# Fitting an antibody to a charged helical surface

How can a binder grip a surface where hydrophobic side chains lie among acids and bases? Covering the hydrophobic patches also strips water from nearby charges, which then need partners. That is the problem at this site on a bacterial four helix bundle protein.

The target sequence: MFKFENLKVYQKALVFADIVYRITNSWPKQEIYGLTNQFRRAAISIALNIAEGSSRTNKDFSHFLSLARGSCFECVAILMIAKNQKLITNNQYLDIYGKCLEMSKMLSSLRTKINGN

The starting antibody Fv: VH: DVQLQESGPSLVKPSQTLSLTCSVTGDSVSRNFWSWIRKFPGNRLEYMGFVLNDEDKYYNPSLKSRISITRDTSKNQYYLDLNSVTTEDTATYYCANYPLTYWGQGTLVTVSA VL: DIVLTQSPATLSVTPGNSVSLSCRASQSVSIALHWYQQKSHESPRLLIKYAKDRESGIPSRFSGSGSGTDFTLSINSVETEDFGMYFCQQDFDNPYTFGGGTKLEIK

Structure prediction before any mutation:
């Protein structure tokens, strides 16, 4: 078992990616190489940046946690576009938004912890 | 630490609106998501909904248009309004944050003629 | 809606013995399954999040396992303070749902 597998924010990022795949499965096929691809890539990047950063020094890990947090912001931007294109319901929008916000706060807290606070 | 406290009537007549207040300390109502959950007789729990801000609210579809969750940032409170109640709405009502790490003590609301 | 089925409904145990509580989801919830304890006259208390991650302040005798549809809460060497109701909850999909609960009582 790799150490990053036990990080709470990593576990939440995996769940989030599963949710994004489930939601985008129902999107029109013309979005496969567009918004669907972009959303799935951003969602996966949260988990991948946490995992890669965990193998590095604390300074590098802090940088990768910042990249993961940036991927959360990218997911929110895509989510807002999806809402405007009527690809998701208002309930789906709020659910995903809340999960992104929670992960963003968890990533910021983790950065603070590894920087010696 | 975050603390939540429910308040409101313990008895409501059928067809009326059930109105509850959750008072929040240790966090700002404006900076988080705030939930309502209820526990029916027989130990069944139901997630009723949450509020992020005045325009962004999630409501359980089972409650349809009967539910409203609102907030008052100046008082650091948020509210539940459940319209047209019946005896089937008798339950203990809890306020909680999202993702349900902090809960209020719960308040029993009985709907009876 | 995702239905969470908890079994058994009631579990009688002598303090000091170990028990396992089951939660089965009607469809995959990945690891987005959380466990709560509720004692008489108290609000629910988060025990385990994301199937296996013990919340701060929760005794190490509590552990969780599973993913997808089948989840288990284990209590090693049950203490008298552990008696009460146990609920599983999923936040994988809307609406969020709870299991029907397992009552843990003294044998």
């Amino acid at each position: 078992m790799f150490k990053f597998e036990n990080l709470k924010v990593y576990q939440k990022a995996l769940v989030f990616a599963d949710i994004v795949y489930r939601i985008t499965n129902s999107w029109p096929k013309q979005e496969i190489y567009g918004l669907t691809n972009q959303f799935r890539r951003a969602a996966i990047s949260i988990a991948l940046n946490i995992a890669e950063g965990s193998s590095r020094t604390n300074k590098d890990f802090s940088h990768f946690l910042s990249l993961a947090r940036g991927s959360c912001f990218e997911c929110v931007a895509i989510l807002m576009i999806a809402k405007n294109q009527k690809l998701i319901t208002n309930n789906q929008y709020l659910d995903i938004y809340g999960k992104c916000l929670e992960m963003s706060k968890m990533l910021s807290s983790l950065r603070t912890k590894i920087n010696g606070n | 630490d975050v603390q939540l406290q429910e308040s409101g009537p313990s008895l409501v007549k059928p067809s009326q609106t059930l109105s509850l207040t959750c008072s929040v300390t240790g966090d700002s109502v404006s900076r988080n998501f705030w939930s309502w959950i209820r526990k029916f007789p027989g130990n069944r729990l139901e997630y009723m909904g949450f509020v992020l801000n005045d325009e962004d609210k999630y409501y359980n579809p089972s409650l349809k248009s009967r539910i409203s969750i609102t907030r008052d940032t100046s008082k650091n409170q948020y509210y539940l309004d459940l319209n047209s109640v019946t005896t089937e709405d008798t339950a203990t009502y809890y306020c909680a944050n999202y993702p349900l790490t902090y809960w209020g003590q719960g308040t029993l609301v009985t709907v009876s003629a | 809606d995702i239905v969470l089925t908890q079994s058994p409904a009631t579990l009688s145990v002598t303090p000091g013995n170990s028990v396992s509580l089951s939660c089965r989801a009607s469809q995959s919830v990945s690891i987005a399954l959380h466990w709560y304890q509720q004692k008489s006259h108290e609000s629910p208390r988060l025990l385990i999040k994301y199937a296996k991650d013990r919340e701060s302040g929760i005794p190490s005798r509590f552990s969780g396992s599973g993913s997808g549809t089948d989840f288990t809460l284990s209590i090693n060497s049950v203490e008298t303070e552990d008696f009460g109701m146990y609920f599983c909850q999923q936040d994988f999909d809307n609406p969020y749902t709870f299991g029907g609960g397992t009552k843990l009582e003294i044998k």

Nothing here is measured: the structures are predicted, and every binding outcome is inferred from them. Antibody residues are marked heavy or light and numbered sequentially along each chain, without a standard antibody scheme.

## 1. Heavy P99→L

Could you tell me whether heavy P99→L is likely to hurt the interaction? Yes, the prediction is far worse. This CDR-H3 proline rests against target E102, and with leucine the complex has no reliable pose. The rigid ring may help shape the loop.

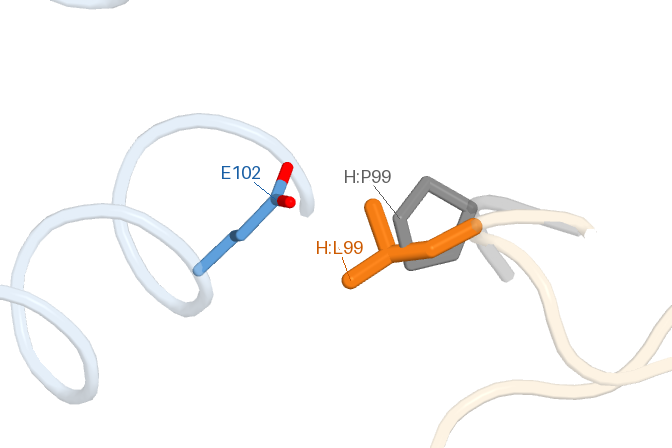
Heavy P99→L, laid onto the earlier design's pose, with the old side chain gray, the new one orange and target E102 blue. Throughout, dashed lines are the polar contacts of just the one model drawn; the text goes by what most predictions agree on, which may be fewer bonds.

## 2. Heavy Y98→Q

Does heavy Y98→Q undermine what the starting design does well? Yes, predicted binding suffers greatly. The CDR-H3 tyrosine lies over target G98, whereas the glutamine candidate cannot be placed with confidence. Glycine leaves room on a helix surface, which glutamine may fill poorly.

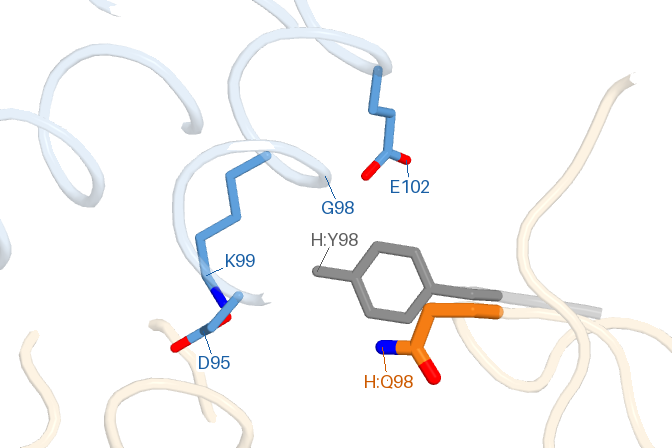
Heavy Y98→Q with target D95, G98, K99 and E102.

## 3. Heavy D56→I

Is the heavy D56→I candidate a poorer binder? Yes, it is predicted to be far poorer. The CDR-H2 aspartate touches target L94, seemingly a good partner for isoleucine, yet no dependable pose emerges. Perhaps aspartate supports the loop's turn.

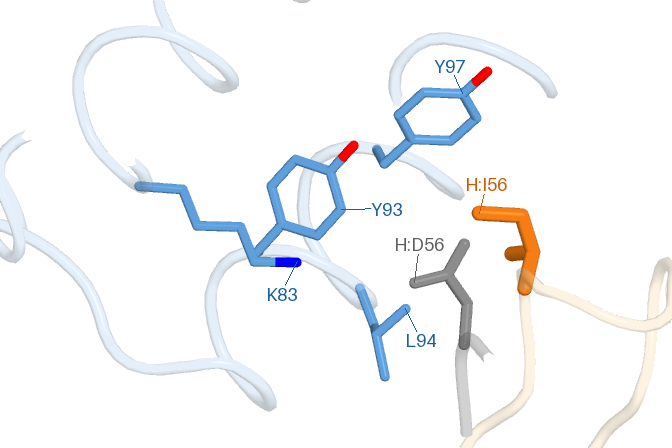
Heavy D56→I with target K83, Y93, L94 and Y97.

## 4. Light N94→T

Is light N94→T likely to strengthen binding? Yes, the prediction improves, and this becomes the best design so far. In CDR-L3, threonine stays against target D95 but gives up asparagine's hydrogen bond to it. Elsewhere, light S30 settles against target D18, while heavy F50 leaves target L94. These mixed changes do not clearly explain the gain.

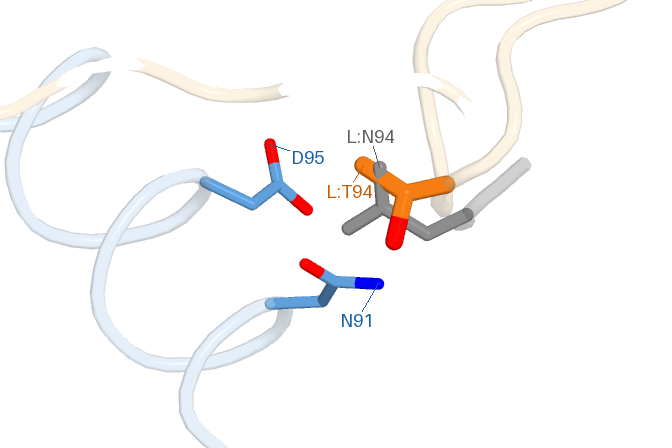
Light N94→T with target N91 and D95.

## 5. Heavy Y98→R

Does heavy Y98→R impair binding? Yes, modelled binding weakens. Tyrosine, now against target E102, gives way to an arginine that forms a salt bridge with target D95 but approaches the positive target K99. Light I31 and A32 also lose their hold on target Q11 and V15. In this setting, the costs may outweigh the bridge.

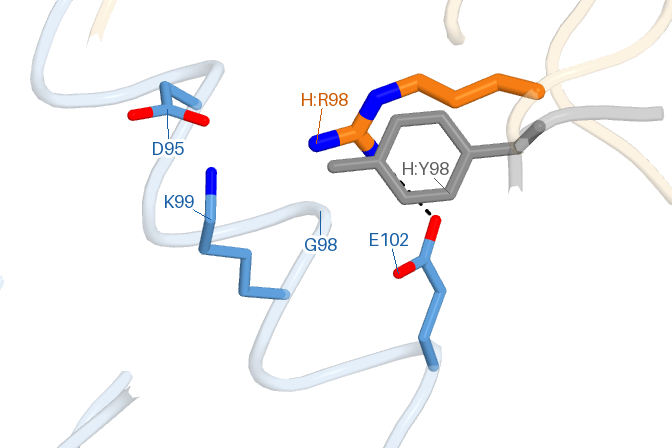
Heavy Y98→R with target D95, G98, K99 and E102.

## 6. Heavy L52→F

Would you expect heavy L52→F to hurt the interaction? Yes, the predicted loss is large. The CDR-H2 leucine fits against target Y97 and G98, and phenylalanine leaves the pose uncertain. Its ring may be too bulky for that space.

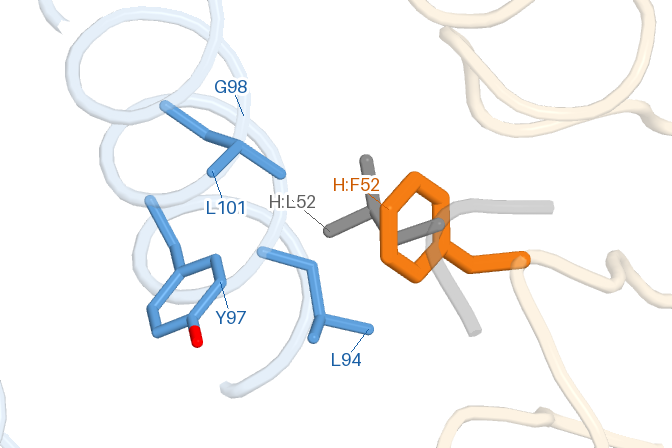
Heavy L52→F with target L94, Y97, G98 and L101.

## 7. Light S28→N

Does light S28→N undermine the best design so far? No, it roughly keeps pace in the prediction, and serine stays. This CDR-L1 serine only grazes target R22, and asparagine finds no lasting contact, so little seems to depend on the side chain.

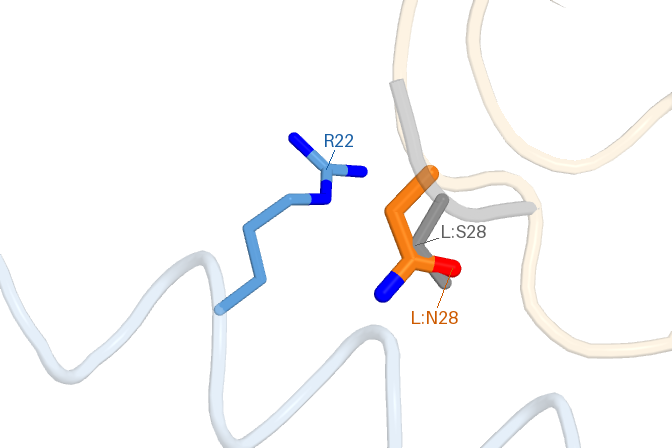
Light S28→N with target R22.

## 8. Light D93→Q

Is the light D93→Q candidate a poorer binder? No, it is predicted to bind better and is carried forward. The CDR-L3 aspartate pairs with target R22 in the starting design, but by now sits near the like charge of target D95. Neutral glutamine merely brushes both, probably relieving repulsion. Heavy F50 also regains target L94, and light D53 gains a salt bridge to target K8.

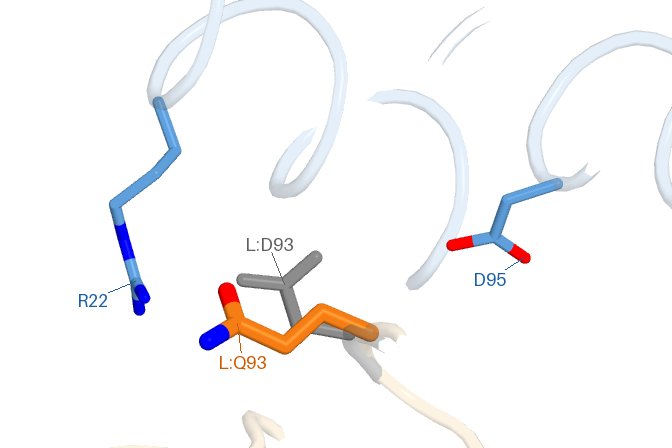
Light D93→Q with target R22 and D95.

## 9. Light D91→S

Is light D91→S likely to strengthen binding? No, computed binding is much weaker. Both residues hydrogen-bond to target K99 through the CDR-L3 backbone. However, light A32 and F92 lose contact with target V15, and light Y50 with target Q11, suggesting that aspartate helps position the surrounding loops.

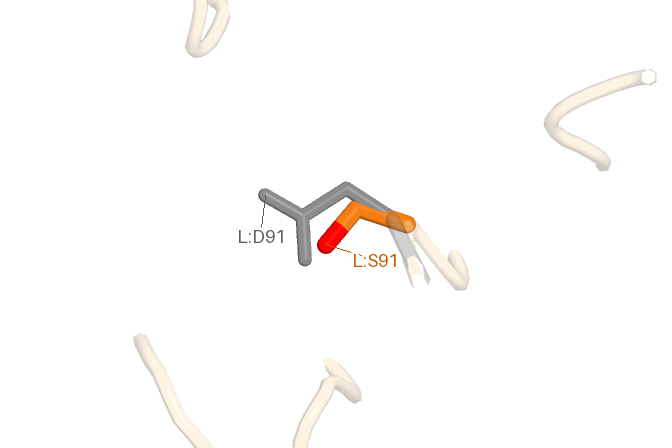
Light D91→S, with no target residue close enough to draw.

## 10. Light T94→N

Does the reversal light T94→N impair binding? Yes, the prediction worsens, so threonine stays. Either residue touches target D95, but asparagine does not recover its original hydrogen bond, and the bridge from light D53 to target K8 disappears. Threonine's advantage may be indirect.

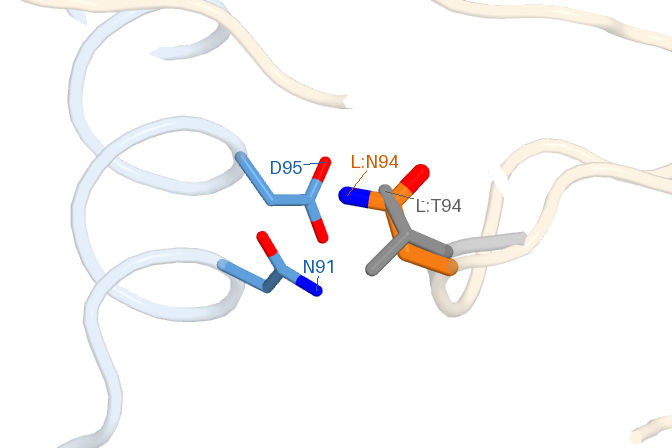
Light T94→N with target N91 and D95.

## 11. Light S30→L

Can you say whether light S30→L is likely to hurt the interaction? Yes, predicted binding drops sharply. The CDR-L1 serine hydrogen-bonds to target D18. Leucine touches that acid without offering a hydrogen bond, probably a costly exchange. The bridge from light D53 to target K8 also goes.

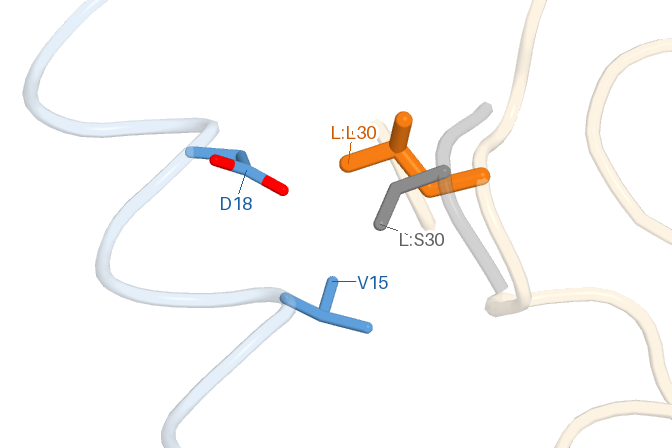
Light S30→L with target V15 and D18.

## 12. Light D53→Y

Does light D53→Y undermine the best design so far? No, the prediction is about level, and aspartate stays. This CDR-L2 replacement trades a salt bridge with target K8 for a hydrogen bond to target Q11, while still resting against that glutamine. The bond and the ring's broad surface may together compensate.

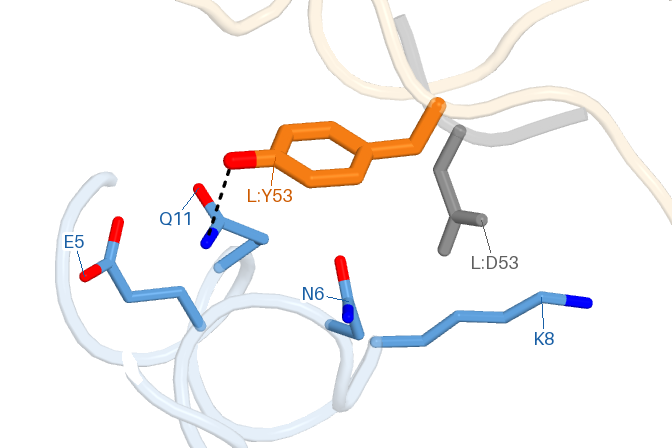
Light D53→Y with target E5, N6, K8 and Q11.

## 13. Heavy Y98→F

Is the heavy Y98→F candidate a poorer binder? Yes, according to the prediction. In the best design so far, tyrosine hydrogen-bonds to target K12 and leans on target E102. Phenylalanine loses the bond and most of that contact, suggesting that a polar tip is useful here.

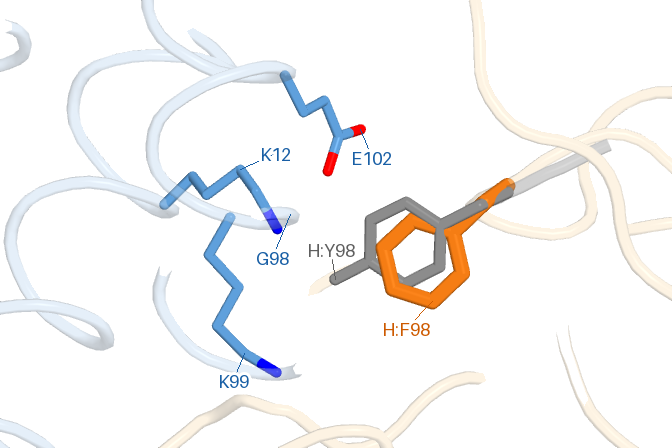
Heavy Y98→F with target K12, G98, K99 and E102.

## 14. Heavy F33→V

Is heavy F33→V likely to strengthen binding? No, it is predicted to be roughly neutral, and phenylalanine remains. The CDR-H1 ring covers target G98, whereas valine only skims target L101. A new contact between heavy L52 and target L94 may offset the loss.

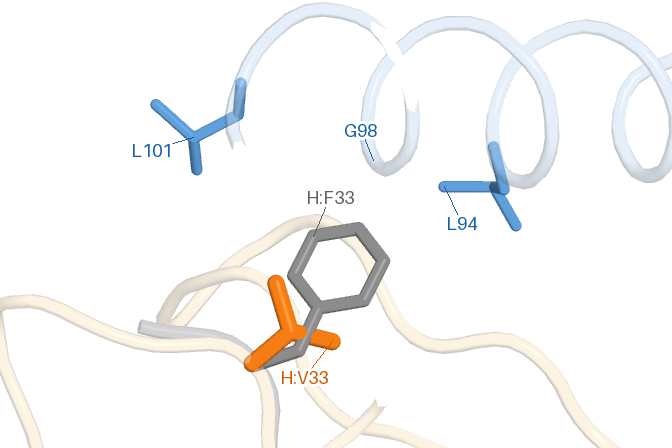
Heavy F33→V with target L94, G98 and L101.

## 15. Light D53→E

Does light D53→E impair binding? Yes, modelled binding declines. Glutamate keeps the charge but loses the salt bridge to target K8, hydrogen-bonding to target Q11 instead. Tyrosine makes the same trade without harm, so the contacts alone do not explain this result.

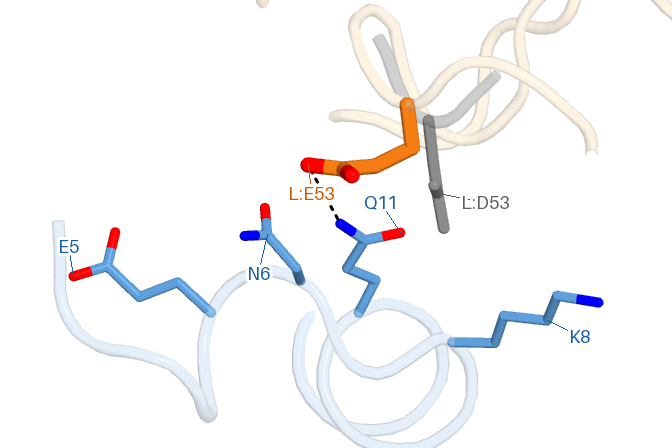
Light D53→E with target E5, N6, K8 and Q11.

## 16. Heavy Y98→R

Would you expect heavy Y98→R to hurt the best design so far? No, it is predicted to help, and it is kept. Tyrosine's hydrogen bond to target K12 goes, but arginine now bridges both target D95 and E102 and lies over target G98, which plausibly outweighs the nearby charge of target K99. Only light D93→Q separates this sequence from candidate 5, so a replacement on one chain can reverse the predicted effect of one on the other.

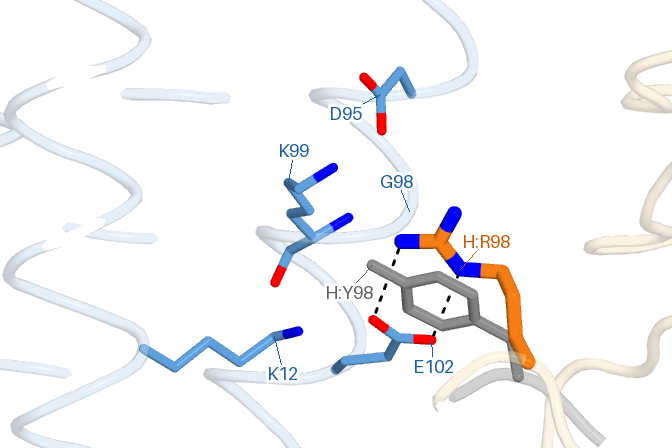
Heavy Y98→R with target K12, D95, G98, K99 and E102.

## What this target asks of a binder

Candidate 16 is the best overall. It carries light N94→T, light D93→Q and heavy Y98→R, and is predicted to bind far better than the start, with a confidently modelled interface.

Its sequence: VH: DVQLQESGPSLVKPSQTLSLTCSVTGDSVSRNFWSWIRKFPGNRLEYMGFVLNDEDKYYNPSLKSRISITRDTSKNQYYLDLNSVTTEDTATYYCANRPLTYWGQGTLVTVSA VL: DIVLTQSPATLSVTPGNSVSLSCRASQSVSIALHWYQQKSHESPRLLIKYAKDRESGIPSRFSGSGSGTDFTLSINSVETEDFGMYFCQQDFQTPYTFGGGTKLEIK

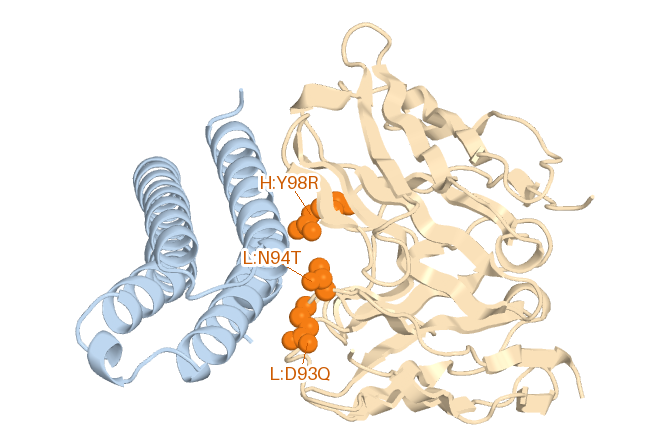
The final complex, with the target pale blue, the binder pale orange and side chains that differ from the start as orange spheres.

Around target D95, K99 and E102, the predictions favor arginine at heavy 98, provided light 93 is glutamine rather than aspartate. They also favor threonine at light 94, aspartate at light 91 and proline at heavy 99. Light Y96, untested, hydrogen-bonds to target D95 and K99.

Along the target helix running from K8 to R22, they favor a small hydrogen-bond donor at light 30, and aspartate or tyrosine over glutamate at light 53. Light I31, A32, Y50 and F92, also untested, cover target V15. Against target L94, Y97 and G98, they favor aspartate at heavy 56 and the moderate bulk of leucine at heavy 52. Heavy 33 and light 28 each tolerate the one replacement tried.

The predictions argue against making light 30 or heavy 56 hydrophobic, enlarging heavy 52, or putting glutamine or phenylalanine at heavy 98. Above all, they favor choosing each charge with its neighbors on both chains in view.